# Fitting a nanobody to a MarR family regulator

A phenylalanine sits at the center of this largely helical site, offering an aromatic ring on a surface dotted with aspartates. It belongs to our target, a MarR family transcriptional regulator from Actinomycetes, and the binder is a nanobody. All structures and binding outcomes here come from computational prediction rather than measurement.

Target sequence: MAGTEDTRTRRRVTGELKRRFRDVNNQIALLSHHVSARVELRDIDLDCLDFLAQHGPASPSALARRVGVHPATMTGVVDRLEKGGWIQRERDADDRRAVVLSVRREAIGEVFRHYDGMNSQLDAVCDAYSPAELALISGFLERTADAGRRAVAEFSEGD

Starting nanobody: QVQLQESGGGLVQAGGSLRLSCAASGRTDRIYIMGWFRQAPGKEREFVAAIMWNYDYSKYVDSVKGRFTISRDNSKNTVYLEMNSLKPEDTAVYYCGADTLYGGFSYRLRSYDYWGQGTQVTVSS

Here is the predicted structure of the unmutated complex.
Amino acid sequence: MAGTEDTRTRRRVTGELKRRFRDVNNQIALLSHHVSARVELRDIDLDCLDFLAQHGPASPSALARRVGVHPATMTGVVDRLEKGGWIQRERDADDRRAVVLSVRREAIGEVFRHYDGMNSQLDAVCDAYSPAELALISGFLERTADAGRRAVAEFSEGD
Amino acid sequence: QVQLQESGGGLVQAGGSLRLSCAASGRTDRIYIMGWFRQAPGKEREFVAAIMWNYDYSKYVDSVKGRFTISRDNSKNTVYLEMNSLKPEDTAVYYCGADTLYGGFSYRLRSYDYWGQGTQVTVSS
Repeated sequence: MAGTEDTRTRRRVTGELKRRFRDVNNQIALLSHHVSARVELRDIDLDCLDFLAQHGPASPSALARRVGVHPATMTGVVDRLEKGGWIQRERDADDRRAVVLSVRREAIGEVFRHYDGMNSQLDAVCDAYSPAELALISGFLERTADAGRRAVAEFSEGD
Repeated sequence: QVQLQESGGGLVQAGGSLRLSCAASGRTDRIYIMGWFRQAPGKEREFVAAIMWNYDYSKYVDSVKGRFTISRDNSKNTVYLEMNSLKPEDTAVYYCGADTLYGGFSYRLRSYDYWGQGTQVTVSS
């Protein structure tokens, strides 16, 4: 039974880690909800806007697949974001009938400003860790994000 | 592999103006944020201003708001710092920094992973 103590400890620490990760996700979602309210967007509208800001221009159908919403829902999202001055529609250079959505450079700063406080708090949290510890944590987060992308992709492949 | 080169420093009388430039080369497609920092003799390097590479979002330290303007020209891979109404306390070596890792907007030196060699700004009274 040489591994029984290790097995019990590993199970406990892994369980704690999963609970902490869920709590972080809940807090980030709450922050995003407050930002949505301040900029007068729905939560799904802000999610789509953030995706475009992070990953660059995308077609409405590509955005809908990546965010996980139906095409009918995406039509409303795009309409609200465009009317609010957050995005613009552009014709694809290679296919003039295709539409590409992009974030308006001058509009997004109000959203970024609302996240400045969280960035400062995260900097302060990271100050408590050595470079080696930060590298370990960063590696865990990277692998966890990869796992999430694979899990999301399985919904699409299941069709 | 980003290289940064500052220029435009010099000697100017109080109340005068200078424009600093920071030309970026190499993997400039990896740049998220460009920043200006300054270091006066005997002091630590401090944040002055920063701008997002792809968006119209910038921040300034309070002591330069209304006097300094950061801007960019992506076609030239260059960031500028327009400094007006200069004061003797603005005297420092000004450094350009690049953040290619994007941890969010930060005042902190360690958020910037590439640096230029600096350009001296001297404001006489």

Numbering runs sequentially along each chain, without an antibody scheme. At the start, the nanobody's CDR2 loop covers that phenylalanine, target Phe112, while CDR3 reaches target Asp123 and Asp127. Each design mutates the best design so far.

## Tyr55 to Gly and Arg110 to Gly

Two binder side chains are removed. Tyr55 in CDR2 hydrogen-bonds to the target's Ala53 backbone and rests against its Val103, Ile108 and Phe112. Arg110 in CDR3 forms a salt bridge with target Asp127.

Predicted binding is weaker, with no reliable placement of the nanobody, so the starting design stays. Losing either the ring's packing or the charge pair could be responsible.

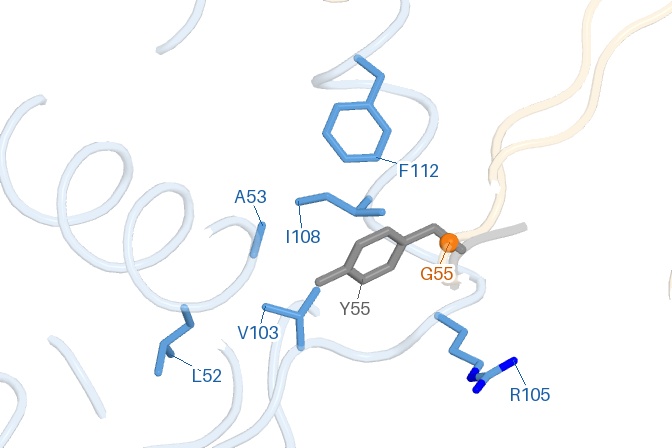
Binder Tyr55 to Gly is overlaid on the earlier pose near target Ala53, Ile108 and Phe112, with the old side chain gray, the new residue orange and the target blue. Throughout, dashed lines are the polar contacts of just the one model drawn; only those that persist from model to model count as bonds in the text.

## Tyr55 to Phe and Tyr57 to Arg

Here binder Tyr55 loses only its hydroxyl. Tyr57, also in CDR2, becomes arginine; the tyrosine lies across target Gly109, Phe112, Arg113 and Asp116, hydrogen-bonding to the last.

The design scores below the start and has no dependable pose. An arginine might be repelled by target Arg113, though the missing hydroxyl at 55 could also contribute.

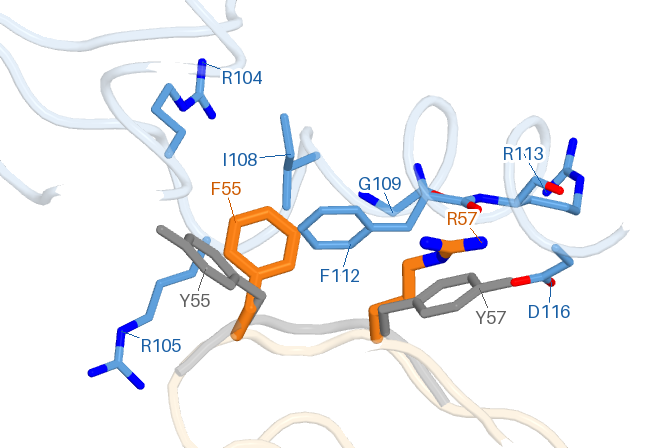
Binder Tyr55 to Phe and Tyr57 to Arg are overlaid on the earlier pose beside target Phe112, Arg113 and Asp116.

## Leu101 to Tyr and Phe105 to Ile

Both mutations fall in CDR3, where Leu101 has no steady target contact and Phe105 only grazes target Asp116 and Asn119.

The pair brings a predicted gain and is carried forward. Binder Tyr101 packs against target Asn119, and the Ile105 backbone hydrogen-bonds to target Asp116. Elsewhere, binder Tyr102 gains packing and a hydrogen bond with target Asp50, Tyr32 meets target Gln54, and Tyr55 leaves target Phe112. The loop seems to settle more snugly, through either mutation or both.

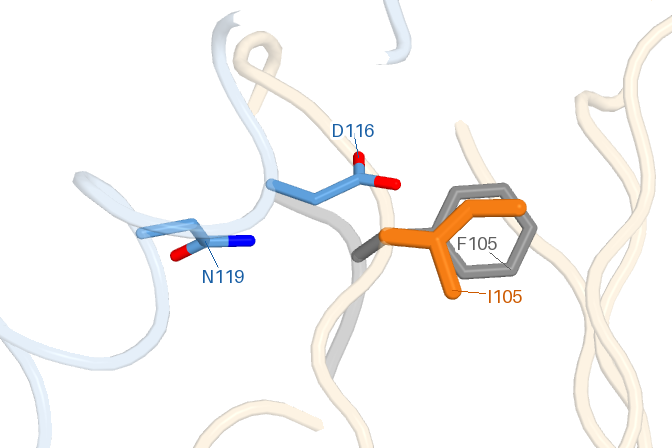
Binder Phe105 to Ile appears beside target Asp116 and Asn119.

## Tyr32 to Phe, Tyr101 to Asn and Ser111 to Leu

Tyr32 in CDR1 touches target Gln54 and hydrogen-bonds to its backbone. In CDR3, Tyr101 leans on target Asn119, and Ser111 hydrogen-bonds to target Asp123.

Replacing all three is computed to be unfavorable. Binder Phe32 and Asn101 make no steady contact, Leu111 only brushes target Asp123, and Tyr102 lets go of target Asp50. New contacts elsewhere, including a backbone bond from binder Ile105 to target Asn119, apparently cannot compensate for the lost bonds and packing.

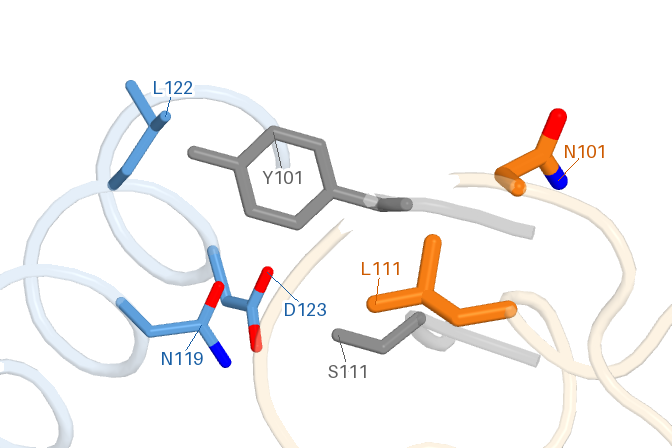
Binder Ser111 to Leu and Tyr101 to Asn are shown with target Asn119, Leu122 and Asp123.

## Asp29 to Phe, Tyr32 to His and Tyr55 to Gly

In CDR1, Asp29 has no steady target contact, while Tyr32 holds target Gln54. Binder Tyr55 bonds to the target's Ala53 backbone and packs against its Ala53, Val103, Arg105 and Ile108.

Predicted binding is stronger, making this the best design so far. Binder His32 preserves the tyrosine's contacts, plausibly because histidine can donate a hydrogen bond where phenylalanine cannot. Phe29 finds no steady partner, and Gly55 merely skims the target. Binder Asp56 stops packing against target Arg105, and its charge no longer lies close to target Glu106. Reduced repulsion may help, but no mutation can be credited alone.

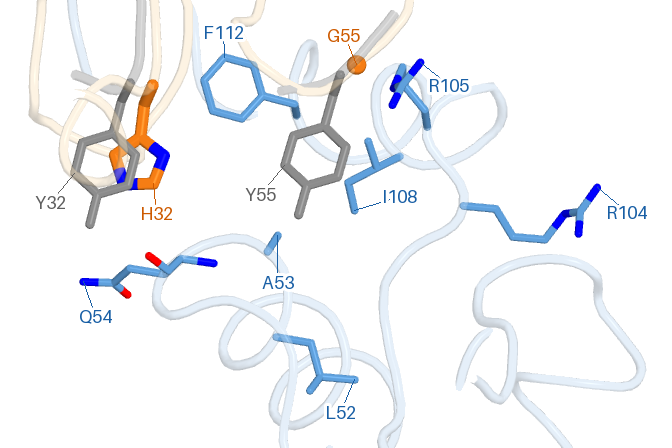
Binder Tyr55 to Gly and Tyr32 to His appear near target Ala53, Gln54, Arg105 and Ile108.

## Tyr102 to Glu and Arg110 to Asn

Tyr102 in CDR3 hydrogen-bonds to target Asp50 and nestles among target Asp50, Ala53, Gln54 and Phe112. Binder Arg110 pairs with target Asp127.

The predicted loss is large, and the pose becomes uncertain. Glutamate would bring a negative charge toward target Asp50, while neutral asparagine cannot keep the salt bridge. Either could hurt.

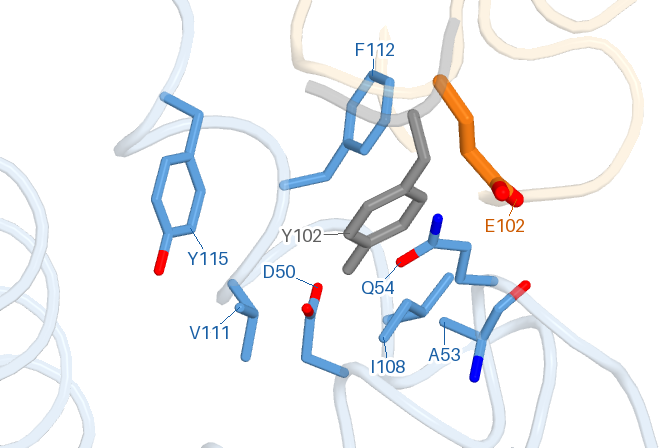
Binder Tyr102 to Glu is shown among target Asp50, Gln54, Phe112 and Tyr115.

## Asp56 to Ser and Tyr101 to Trp

Asp56 in CDR2 shares a backbone-to-backbone hydrogen bond with target Arg105 and touches target Glu106. Binder Tyr101 rests on target Asn119.

This design scores far below the best design so far, with no trustworthy pose. Tryptophan may be too bulky, or aspartate may support the CDR2 shape in a way serine does not.

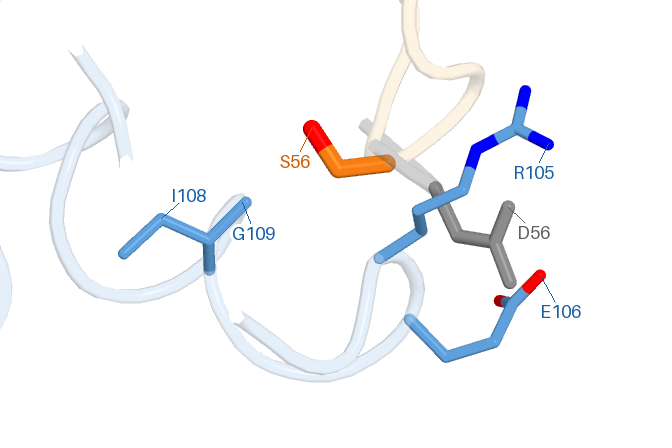
Binder Asp56 to Ser is drawn beside target Arg105 and Glu106.

## Met34 to Ile and Leu109 to Ala

Met34 in CDR1 takes a branched side chain, and Leu109 in CDR3 a smaller one. Neither original residue steadily touches the target.

The change is computed to be favorable, and both mutations are kept. The new residues make no steady target contact either, so the contacts do not explain the gain.

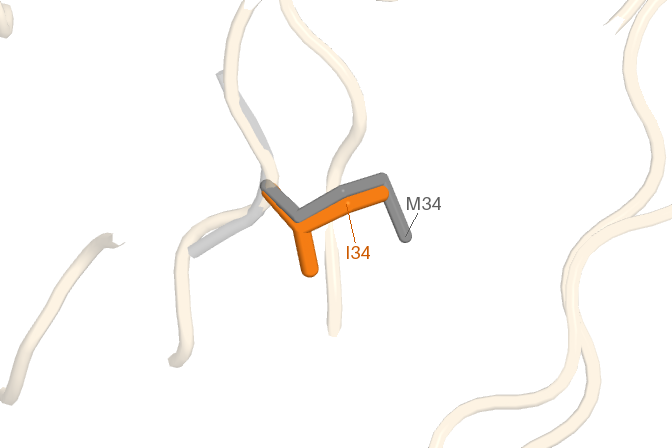
Binder Met34 to Ile is shown with no target residue close enough to draw.

## His32 to Tyr and Gly55 to Phe

Binder His32, which holds target Gln54, returns to tyrosine. Gly55, in faint contact with target Arg105 and Ile108, regains a ring.

Predicted binding is weaker, and the pair is dropped. Binder Tyr32 keeps the histidine's contacts, while Phe55 packs against target Ala53, Val103, Arg105 and Ile108. However, binder Asp56 again brings its charge near target Glu106, and Tyr102 loses its packing against target Asp50. A ring at 55 may gain contacts at the expense of other residues' fit.

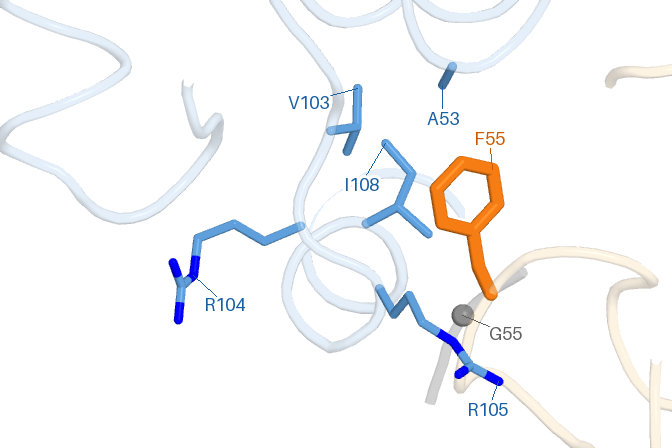
Binder Gly55 to Phe appears with target Ala53, Val103, Arg105 and Ile108.

## Asp56 to Glu and Gly104 to Ser

Both binder residues hydrogen-bond through their backbones: Asp56 to target Arg105, and Gly104 in CDR3 to target Asn119.

The result is a large predicted loss, without a settled pose. Glycine may permit a bend that serine resists, or the longer glutamate may reach toward the like charge of target Glu106.

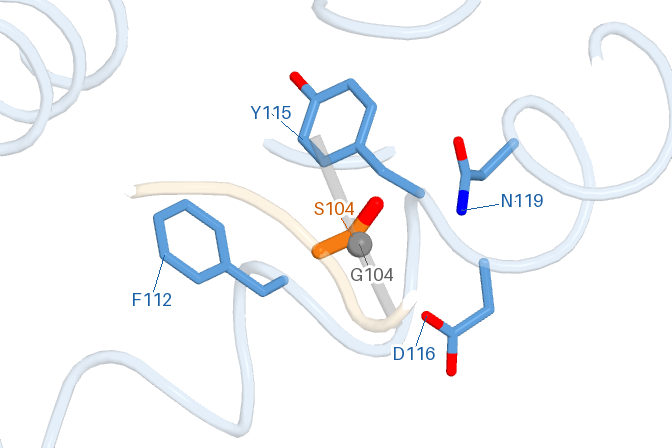
Binder Gly104 to Ser is shown near target Tyr115, Asp116 and Asn119.

## Tyr57 to Lys and Tyr102 to Gly

Both binder tyrosines touch target Phe112. Tyr57 also bonds to target Asp116, while Tyr102 bonds to target Asp50 and now reaches target Tyr115.

Predicted binding is much weaker, and no clear pose emerges. Lysine could in principle pair with an aspartate, but probably cannot make up for the removal of both rings.

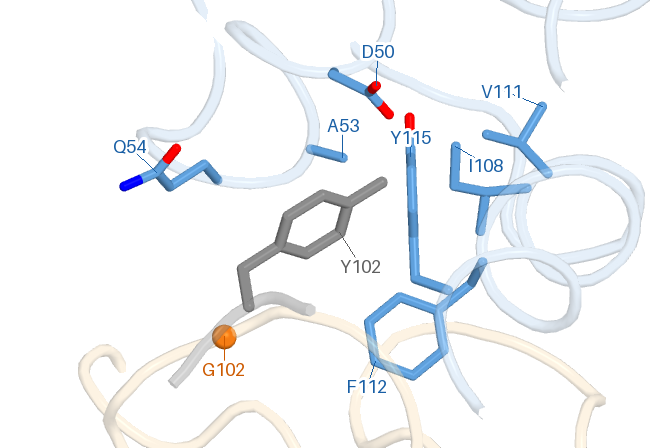
Binder Tyr102 to Gly is overlaid on the earlier pose among target Asp50, Phe112 and Tyr115.

## Met52 to Leu and Asp56 to Tyr

In CDR2, Met52 lies against target Ile108 and Phe112, and Asp56 runs alongside target Arg105 and Glu106.

The combination is computed to be strongly unfavorable, leaving the placement in doubt. Branched leucine may fit the hydrophobic patch less well than flexible methionine, or tyrosine may crowd the target's loop.

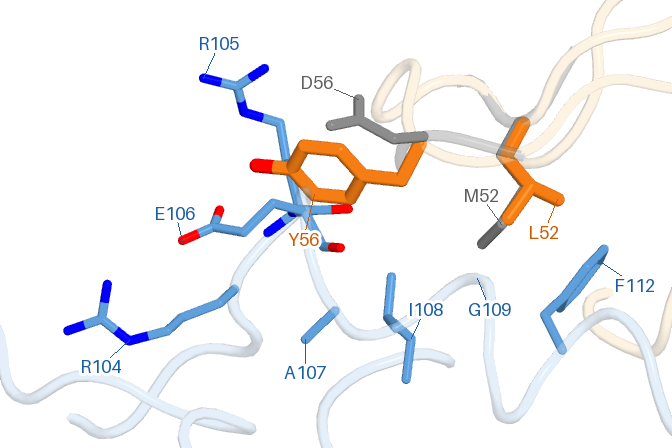
Binder Asp56 to Tyr and Met52 to Leu are overlaid on the earlier pose near target Arg105, Glu106, Ile108 and Phe112.

## His32 to Tyr and Asn54 to Lys

Binder His32, the partner of target Gln54, again becomes tyrosine. Asn54 in CDR2, which lightly touches target Arg105 and Ile108, becomes lysine.

The design scores far below the best design so far. Both new residues keep their predecessors' contacts, which leaves the loss unexplained. Repulsion between the lysine and target Arg105 is one possibility.

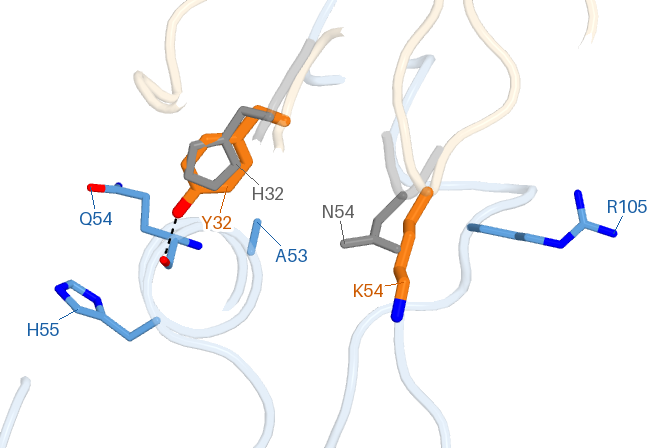
Binder His32 to Tyr and Asn54 to Lys are drawn with target Gln54 and Arg105.

## Tyr57 to Lys, Gly103 to Pro and Ser106 to Gly

Binder Tyr57 covers the target helix around Phe112 and Arg113. In CDR3, Gly103 skims target Phe112, Tyr115, Asp116 and Asn119, and Ser106 hydrogen-bonds to target Asp123.

A large predicted loss follows, with no reliable pose. The missing ring, the missing serine hydroxyl and proline's rigid backbone are all plausible causes.

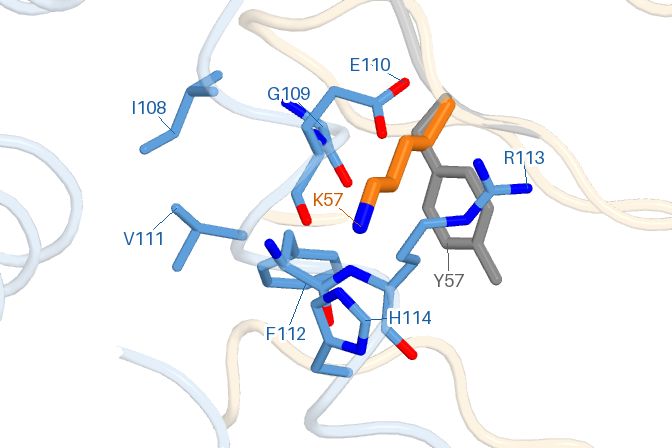
Binder Tyr57 to Lys is overlaid on the earlier pose beside target Gly109, Phe112 and Arg113.

## Met52 to Val, Tyr101 to Arg and Tyr102 to Phe

Binder Met52 contacts target Ile108 and Phe112, Tyr101 meets target Asn119, and Tyr102 bonds to target Asp50.

Predicted binding is far weaker, and the arrangement is uncertain. Phenylalanine lacks the hydroxyl for that bond, valine has less reach, and arginine replaces a packed ring. Any of these might matter.

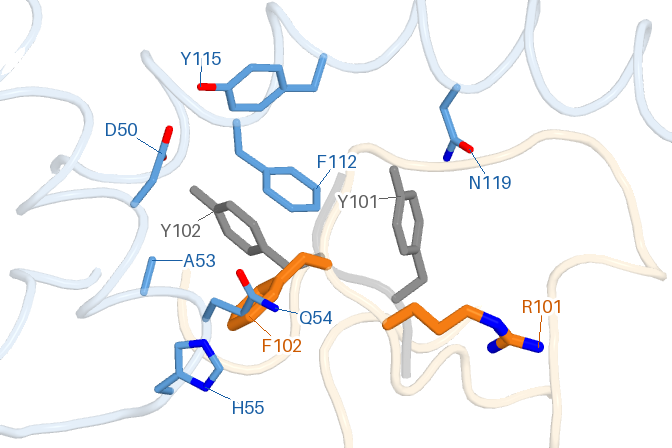
Binder Tyr102 to Phe and Tyr101 to Arg are overlaid on the earlier pose near target Asp50, Tyr115 and Asn119.

## The final design

The overall best is the design that adds Met34 to Ile and Leu109 to Ala. It also carries Leu101 to Tyr, Phe105 to Ile, Asp29 to Phe, Tyr32 to His and Tyr55 to Gly. It scores far above the start, and its interface is predicted with confidence.

Final nanobody: QVQLQESGGGLVQAGGSLRLSCAASGRTFRIHIIGWFRQAPGKEREFVAAIMWNGDYSKYVDSVKGRFTISRDNSKNTVYLEMNSLKPEDTAVYYCGADTYYGGISYRARSYDYWGQGTQVTVSS

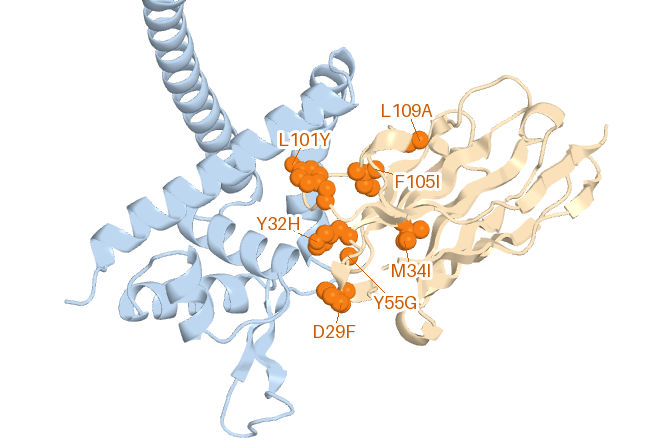
The whole final complex shows the target in pale blue and the binder in pale orange, with side chains that differ from the start as orange spheres.

## What this target wants

The predictions favor hydrophobic cover for target Phe112, supplied by binder Ile33, Met52, Tyr57 and Tyr102. Tyrosine seems to suit 57 and 102 because it combines packing with hydrogen bonds to target Asp116 and Asp50, respectively. At the edge, the predictions favor binder His32 against target Gln54 and Tyr101 against target Asn119.

Along the acidic helix, the favored designs keep positive charges and hydroxyls: binder Lys59 for target Asp116, Arg108 and Arg110 for target Asp127, and Ser106 and Ser111 for target Asp123. Binder Asp56, Gly104 and Ile105 add backbone hydrogen bonds, so loop shape probably matters too.

Because the mutations come in groups, the cautions are inferences. The predictions lean against removing the central tyrosines or Arg110, replacing Asp56 or the CDR3 glycines, and placing like charges near target Asp50 or Arg105. They also favor a design with glycine at binder position 55, even though a ring there touches more of the target.